# Fitting a nanobody to the helices of C.SnaBI

How do you grip a surface where greasy side chains sit among charges of both signs? That is the problem posed by this mostly helical site on the bacterial C.SnaBI control protein. A binder has to cover nonpolar patches while compensating any charged group it pulls away from water.

Target sequence: MNSLSTAIAQALVKYRHLSHLSQEELADAAGIHRTYVSQIERGLKMPTVAILFKISKALNIRASDLIGEIEGQYAELQD

Starting nanobody: EVQLVESGGGLVQPGGSLRLSCAASGFTFSNKMMYWVRQAPGKGLEWVATINNNEYLKYYVDSVKGRFTISRDNAKKSLYLQMNSLRAEDTAVYYCAREVIIPLGDDDHIIYFPYRGQGTLVTVSS

Modelled complex:
Amino acid sequence: MNSLSTAIAQALVKYRHLSHLSQEELADAAGIHRTYVSQIERGLKMPTVAILFKISKALNIRASDLIGEIEGQYAELQD
Amino acid sequence: EVQLVESGGGLVQPGGSLRLSCAASGFTFSNKMMYWVRQAPGKGLEWVATINNNEYLKYYVDSVKGRFTISRDNAKKSLYLQMNSLRAEDTAVYYCAREVIIPLGDDDHIIYFPYRGQGTLVTVSS
Repeated sequence: MNSLSTAIAQALVKYRHLSHLSQEELADAAGIHRTYVSQIERGLKMPTVAILFKISKALNIRASDLIGEIEGQYAELQD
Repeated sequence: EVQLVESGGGLVQPGGSLRLSCAASGFTFSNKMMYWVRQAPGKGLEWVATINNNEYLKYYVDSVKGRFTISRDNAKKSLYLQMNSLRAEDTAVYYCAREVIIPLGDDDHIIYFPYRGQGTLVTVSS
């Protein structure tokens, strides 16, 4: 798992828990497969920008909020 | 190293108010989602509130919604919790915290708070 895939995973886990959604509930709301959510949260897949927009909408946050969390996590992992 | 120092706790009557403060150092405060967590006597750690890096998003446990307000000042590296309409069940040590996420196998994660200060005691009693 590289630093960027880790940052994406951590950001997604945080916002999903704050939204009180299971992986299955998030997947259903975002219109993607639960396995894909699991793979992202395990650092095994990097989502496209289009998928990040779907996920952000399902989490009721802006895509920029999700990307901002990823960026902050990435910066810390690089240090 | 990461340092978080909480202050502002005290004894207050039900219905009263307190404002908690947290001074942060040893990390880029403006990049981090920040948390207030609390521990009531004899109980485990309970998440209370979360604020993202730019203050746009704020989240609260249901029992404090409408009564507590989380805020931050990134220039001062400070986190705040305004607590209004306090109740006896709000009695706890309050901690300013940063999270760590640990995977538990395929589909589960632990979110825990190893980066926290010594806490500030809030006692709500008549």

All structures and outcomes here are computed rather than measured, with each substitution's effect inferred from a predicted interface. Each variant is compared with the current lead, the best design so far. Numbering runs sequentially along each chain and follows no antibody scheme.

## CDR2 and the middle of CDR3

Problem: Binder Leu57 rests against target Tyr15, Ile61 and Asp65. Binder Asp107 touches target Gln23, salt-bridges Arg34 and hydrogen-bonds to Ser38. What do leucine 57 to phenylalanine and aspartate 107 to tyrosine together do to affinity?

Solution: They lower predicted affinity. The variant cannot be placed reliably on the target, so its contacts offer no explanation, and neither substitution can be singled out.

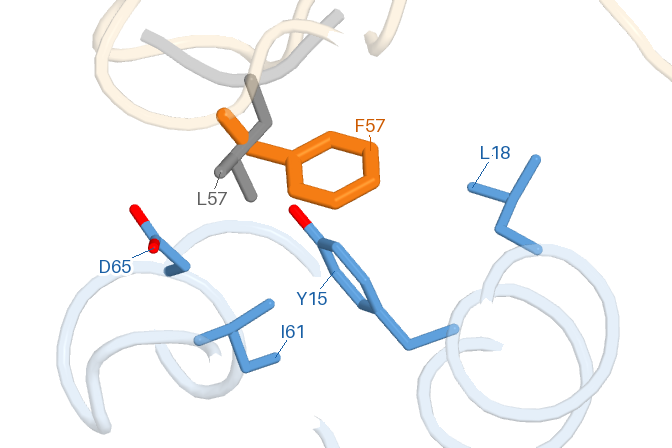
Leucine 57 to phenylalanine, with the old side chain gray, the new one orange, and target Tyr15, Leu18, Ile61 and Asp65 blue. The close-ups each come from a single predicted structure, whose polar contacts are dashed; the discussion ignores those that don't recur across predictions.

Problem: Binder Tyr56 lies against target Arg62 and Asp65. If the current lead acquires tyrosine 56 to arginine, which way does binding move?

Solution: Sharply upward, the prediction says, and this becomes the current lead. Arg56 keeps both contacts and adds a salt bridge to Asp65, which probably outweighs repulsion from Arg62.

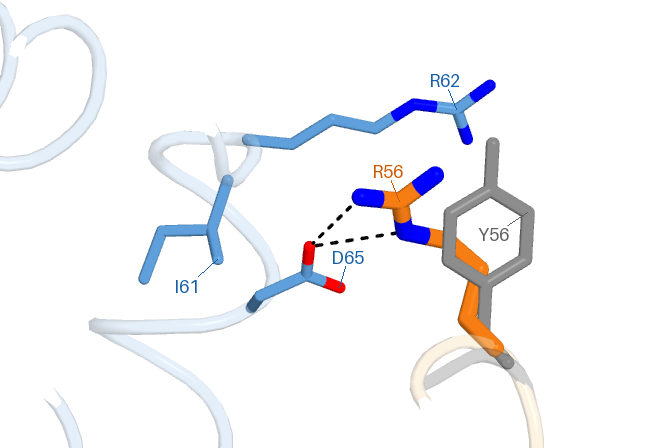
Tyrosine 56 to arginine, beside target Ile61, Arg62 and Asp65.

Problem: Binder Arg56 now pairs with target Asp65. Does binding rise after arginine 56 to lysine?

Solution: No, predicted binding falls steeply. Lys56 loses Asp65 and only grazes target Arg62. Positive charge alone seems insufficient without arginine's reach and broad, hydrogen-bonding tip.

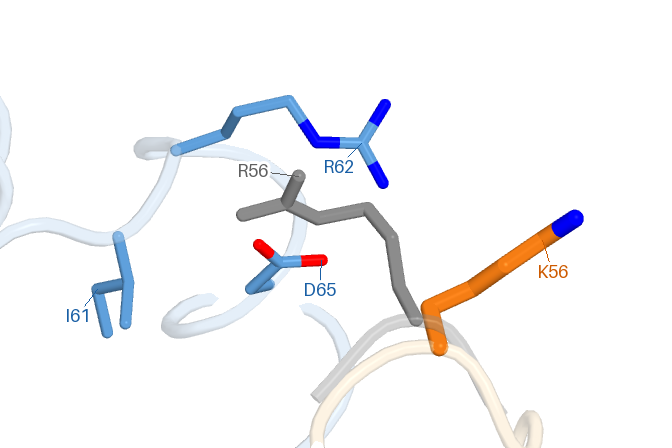
Arginine 56 to lysine, beside target Ile61, Arg62 and Asp65.

## Along CDR3, with a look at CDR1

Problem: Binder Asp106 touches target Arg42, and binder His109 touches target Val13. What do aspartate 106 to glutamate and histidine 109 to asparagine do to affinity?

Solution: Nothing meaningful; predicted affinity holds steady, and the pair is not kept. Glu106 salt-bridges Arg42 and makes backbone hydrogen bonds with target Gln23 and Ser38. Asn109 retains Val13 and hydrogen-bonds to target Arg16. These polar bonds may only repay the cost of displacing water.

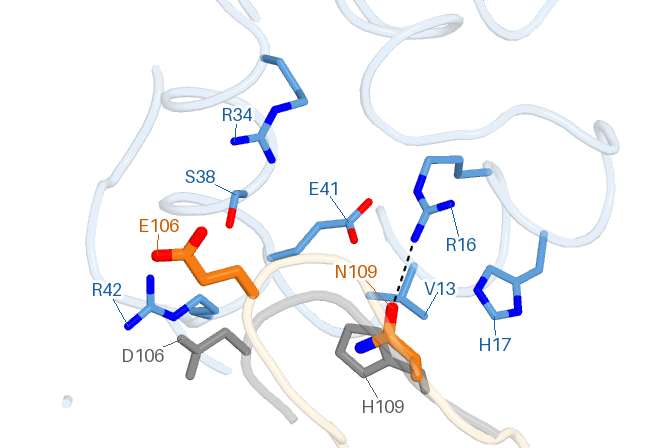
Aspartate 106 to glutamate and histidine 109 to asparagine, near target Val13, Arg16, Ser38 and Arg42.

Problem: Binder Phe27 skims target Glu76, while binder Ile101 nestles among target Gln10, Val13 and Lys14. Where would binding go with phenylalanine 27 to asparagine plus isoleucine 101 to tryptophan?

Solution: Far downward, as modelled. Asn27 has no lasting target contact, and Trp101 keeps Lys14 but trades Gln10 and Val13 for His17. Binder Asp107 also loses its salt bridge. Tryptophan may be too bulky, or Phe27 may support CDR1; this variant cannot separate the two.

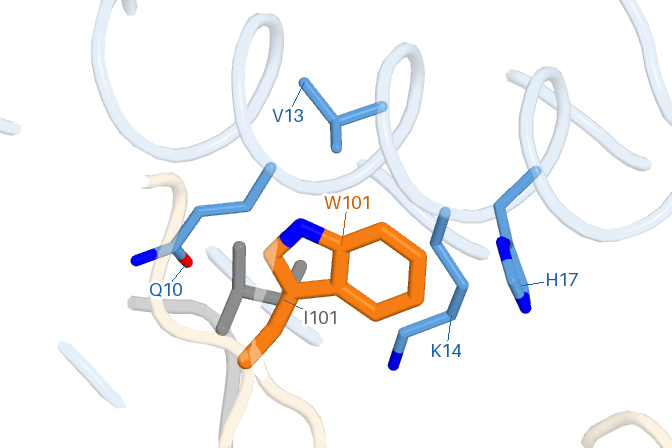
Isoleucine 101 to tryptophan, among target Gln10, Val13, Lys14 and His17.

## CDR2 and its neighbours

Problem: Binder Tyr59 leans on target Leu18. Does binding rise after tyrosine 59 to glutamate?

Solution: No, it is predicted to fall heavily, and no dependable bound arrangement emerges. A carboxylate is probably a poor partner for leucine's hydrocarbon.

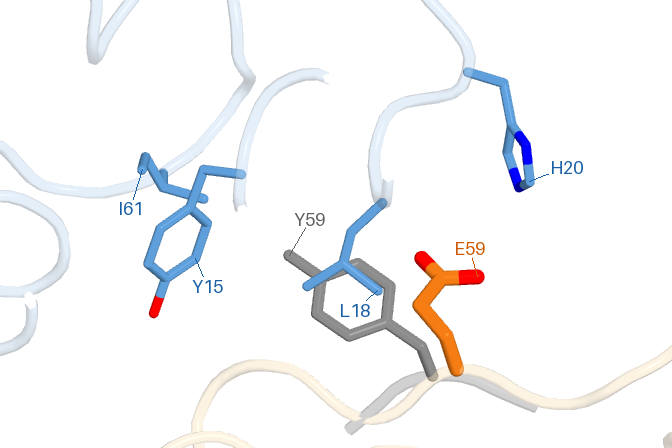
Tyrosine 59 to glutamate, near target Tyr15, Leu18, His20 and Ile61.

Problem: Binder Asn31 touches target Gly72, and binder Tyr59 covers target Leu18. What do asparagine 31 to glutamine and tyrosine 59 to valine do to affinity?

Solution: They greatly lower computed affinity. Gln31 still meets Gly72, but Val59 loses Leu18, and binder Leu57 slips off target Ile61 and Asp65. Valine's short reach is the likelier cause, though it is not tested alone.

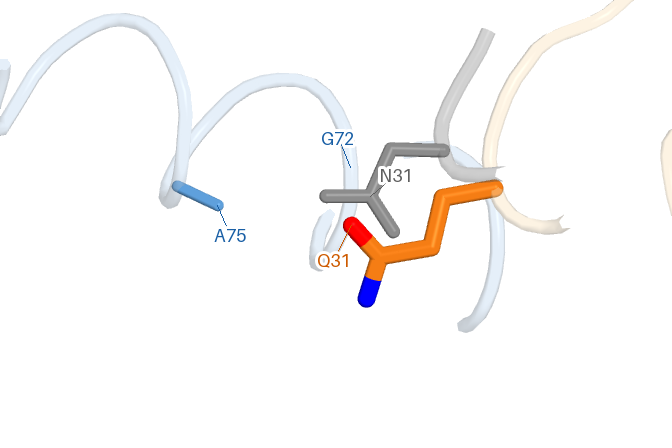
Asparagine 31 to glutamine, beside target Gly72 and Ala75.

Problem: Binder Arg56 lies along target Arg62 and salt-bridges Asp65. Which way would arginine 56 to glycine move binding?

Solution: A long way down, by prediction. Gly56 makes no consistent contact, suggesting that relief from charge repulsion cannot replace the lost packing and salt bridge.

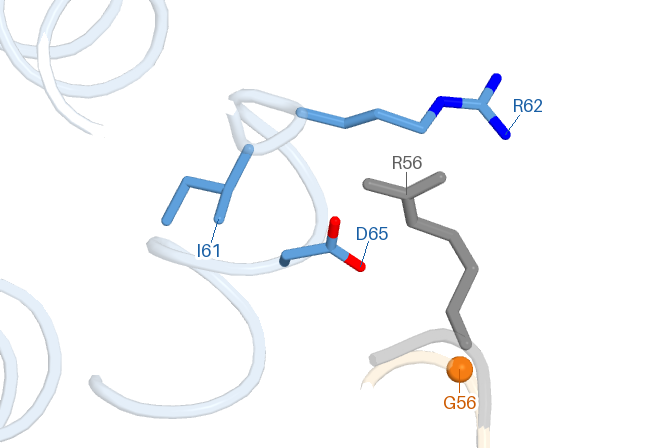
Arginine 56 to glycine, with target Ile61, Arg62 and Asp65.

Problem: Binder Leu57 fits against target Tyr15, Ile61 and Asp65. Does binding improve after leucine 57 to glycine?

Solution: No, modelled binding drops sharply, and the nanobody's placement becomes uncertain. Glycine probably leaves a hydrophobic patch uncovered and may loosen the backbone.

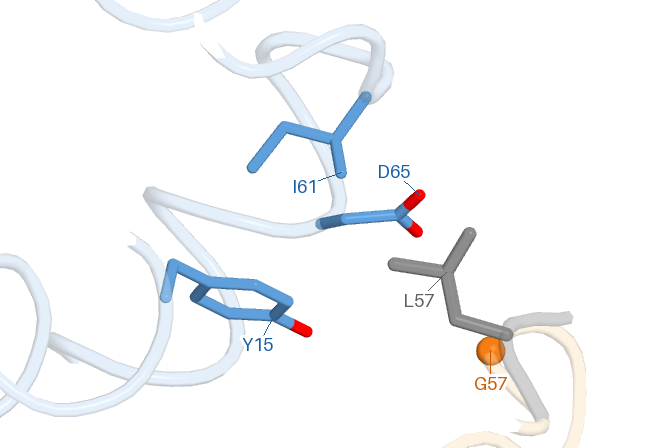
Leucine 57 to glycine, with target Tyr15, Ile61 and Asp65.

Problem: Binder Asn53 just brushes target Gly68, and binder Glu55 has no regular partner on the target. What do asparagine 53 to tyrosine and glutamate 55 to glycine do to affinity?

Solution: They raise predicted affinity, and both join the current lead. Tyr53 settles over target Gly68 and Glu69, binder Met33 gains target Lys14, and Gly55 stays unengaged. The ring plausibly fills the space that Gly68 leaves on its helix, but removing Glu55 could also contribute.

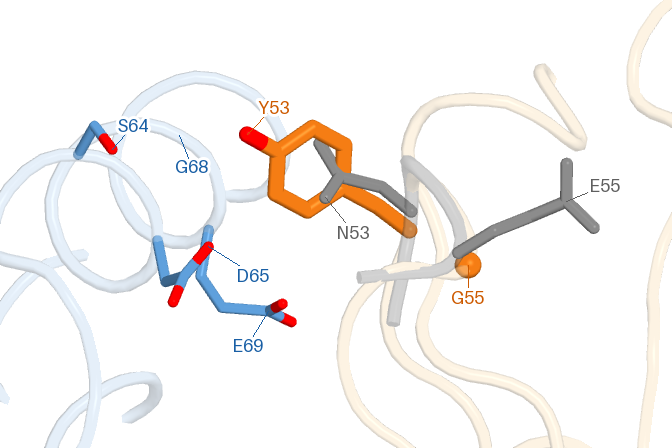
Asparagine 53 to tyrosine and glutamate 55 to glycine, near target Ser64, Asp65, Gly68 and Glu69.

## The polar residues of CDR3

Problem: Binder Asp107 touches target Gln23 and salt-bridges Arg34. If the current lead acquires aspartate 107 to glycine, where does binding go?

Solution: Upward, in the prediction, making this the current lead. Gly107 forms a backbone hydrogen bond to Gln23, while binder Asp108 gains contact with Gln23 and a salt bridge to target Arg16. Glycine's flexibility may let the loop sit better, despite losing salt bridges to target Arg34 and Arg42.

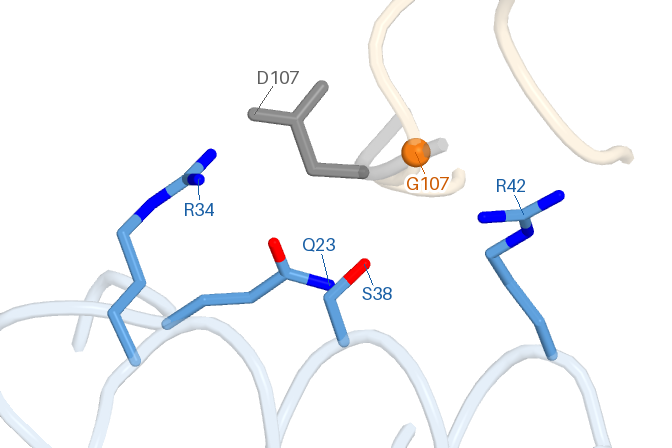
Aspartate 107 to glycine, near target Gln23, Arg34, Ser38 and Arg42.

Problem: Binder Asp108 engages target Arg16 and Gln23 but sits near the like-charged Glu41. Does binding rise after aspartate 108 to isoleucine?

Solution: No, computed binding falls. Ile108 finds no stable contact, and binder Gly107 loses its hydrogen bond. Pairing with Arg16 appears to matter more than avoiding Glu41.

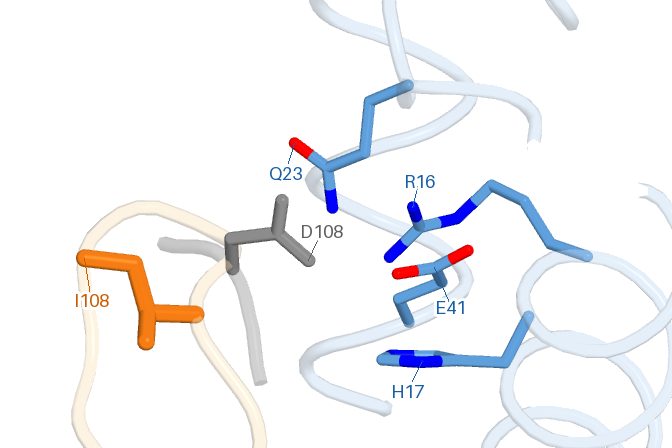
Aspartate 108 to isoleucine, near target Arg16, His17, Gln23 and Glu41.

Problem: Binder Glu99 lies against target Lys14 and forms a salt bridge with it. What does glutamate 99 to glycine do to affinity?

Solution: It cuts predicted affinity severely. Gly99 hardly reaches Lys14, and contacts loosen in CDR2 and CDR3. A bridge gained between binder Arg98 and target Glu76 apparently cannot compensate.

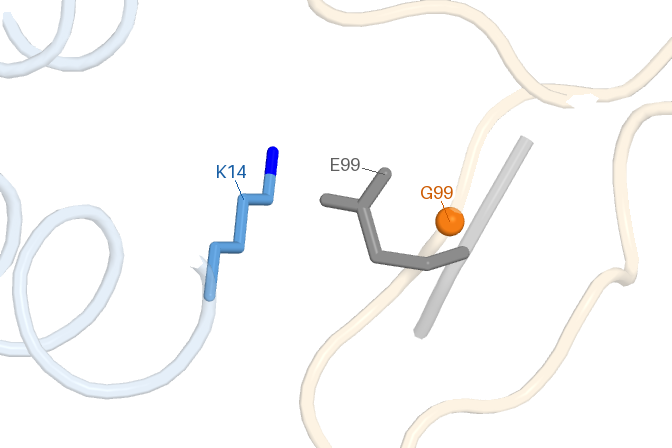
Glutamate 99 to glycine, beside target Lys14.

Problem: Binder His109 now touches target Val13 and Glu41, hydrogen-bonds to Glu41's backbone, and makes a backbone hydrogen bond with target His17. Which way would histidine 109 to threonine send binding?

Solution: Steeply downward, as computed. Thr109 keeps only Val13, and binder Gly107 and Asp108 release target Gln23 and Arg16. Threonine's branched shape may disturb this loop arrangement. Asparagine is tolerated in the earlier variant, though with a different surrounding loop.

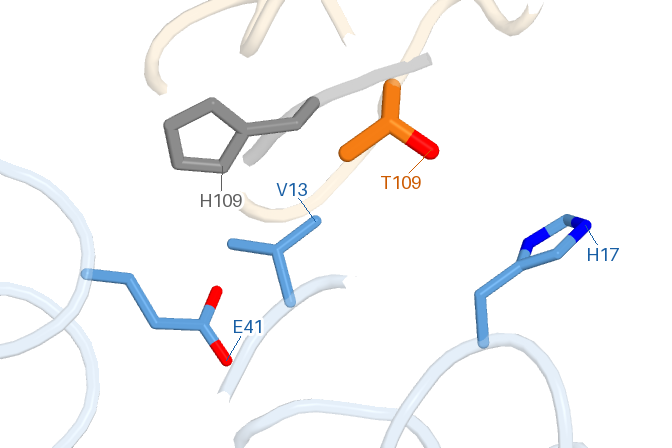
Histidine 109 to threonine, with target Val13, His17 and Glu41.

## Around target Tyr15, Arg16 and Leu18

Problem: Binder Tyr59 still rests on target Leu18. Does binding rise after tyrosine 59 to arginine?

Solution: No, a large fall is predicted. Arg59 still touches Leu18, and binder Leu57 loses target Asp65 while other contacts appear. That exchange does not clearly explain the drop; an uncharged ring may simply suit leucine better.

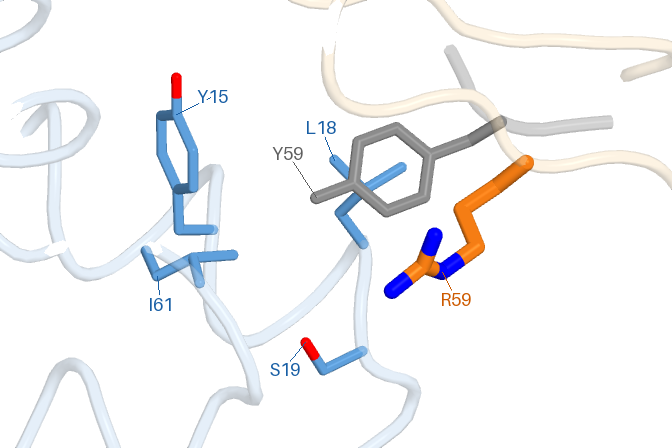
Tyrosine 59 to arginine, near target Tyr15, Leu18, Ser19 and Ile61.

Problem: Binder Asp108 pairs with target Arg16 and touches Gln23. What does aspartate 108 to tyrosine do to affinity?

Solution: It greatly reduces expected affinity. Tyr108 gains no hold on the target, and binder His109 loses its bond with target His17. Like isoleucine, tyrosine removes the charge, and its bulk may disrupt the loop further.

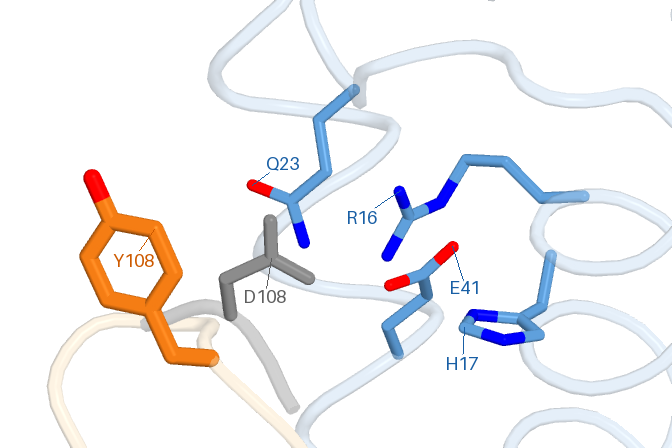
Aspartate 108 to tyrosine, near target Arg16, His17, Gln23 and Glu41.

Problem: Binder Leu57 contacts target Tyr15, Ile61 and Asp65. With leucine 57 to tyrosine, where would binding move?

Solution: Probably nowhere; predicted binding stays about flat, so leucine remains. Tyr57 keeps Ile61 and Asp65 and hydrogen-bonds to Asp65 and the backbone of target Arg62, but gives up Tyr15. The gains and losses may cancel.

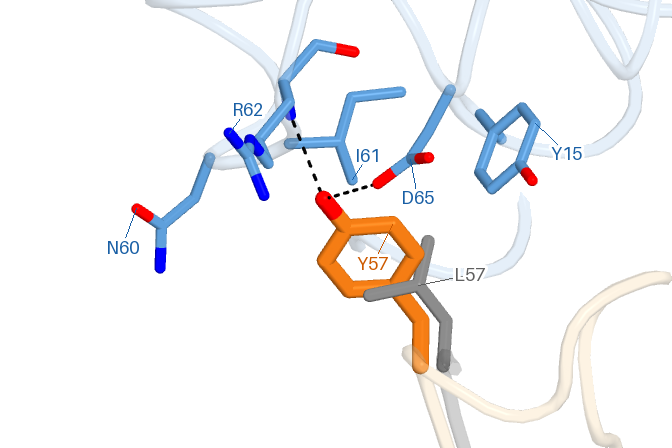
Leucine 57 to tyrosine, near target Tyr15, Ile61, Arg62 and Asp65.

## The whole interface

The best design carries tyrosine 56 to arginine, asparagine 53 to tyrosine, glutamate 55 to glycine and aspartate 107 to glycine. Its interface is confidently modelled, and its predicted binding is far better than the starting nanobody's.

Final sequence: EVQLVESGGGLVQPGGSLRLSCAASGFTFSNKMMYWVRQAPGKGLEWVATINYNGRLKYYVDSVKGRFTISRDNAKKSLYLQMNSLRAEDTAVYYCAREVIIPLGDGDHIIYFPYRGQGTLVTVSS

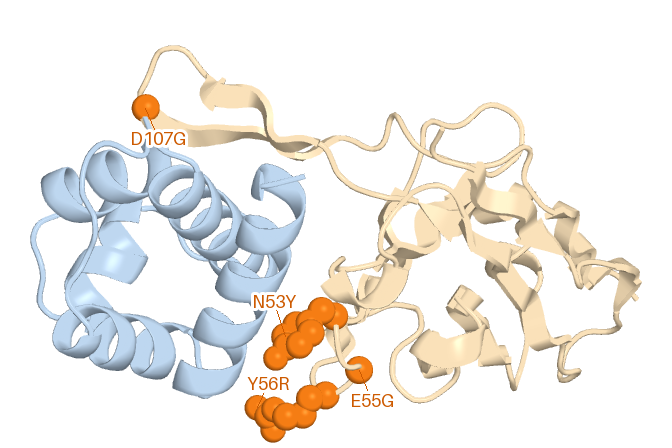
The final complex, with the target pale blue, the binder pale orange, and side chains that differ from the start as orange spheres.

Around CDR2, the predictions favor arginine at binder position 56 to pair with target Asp65, leucine or tyrosine at 57 against target Ile61, and tyrosine at 59 over target Leu18. They also favor binder Tyr53, lying over target Gly68, in combination with binder Gly55.

In CDR3, they favor Glu99 and Asp108 opposite target Lys14 and Arg16 respectively, a flexible Gly107 beside target Gln23, and His109 against target Val13 and Glu41. Binder Ile101 supplies nonpolar contact, as do Met33 in CDR1 and Ile111, although none is tested alone.

The predictions argue against glycine at 56, 57 or 99, lysine at 56, either charge at 59, bulky uncharged residues at 108, and threonine at 109. Overall, this target appears to want its hydrophobic patches covered and a few charges precisely matched, with the placement of a salt bridge mattering more than simply adding one.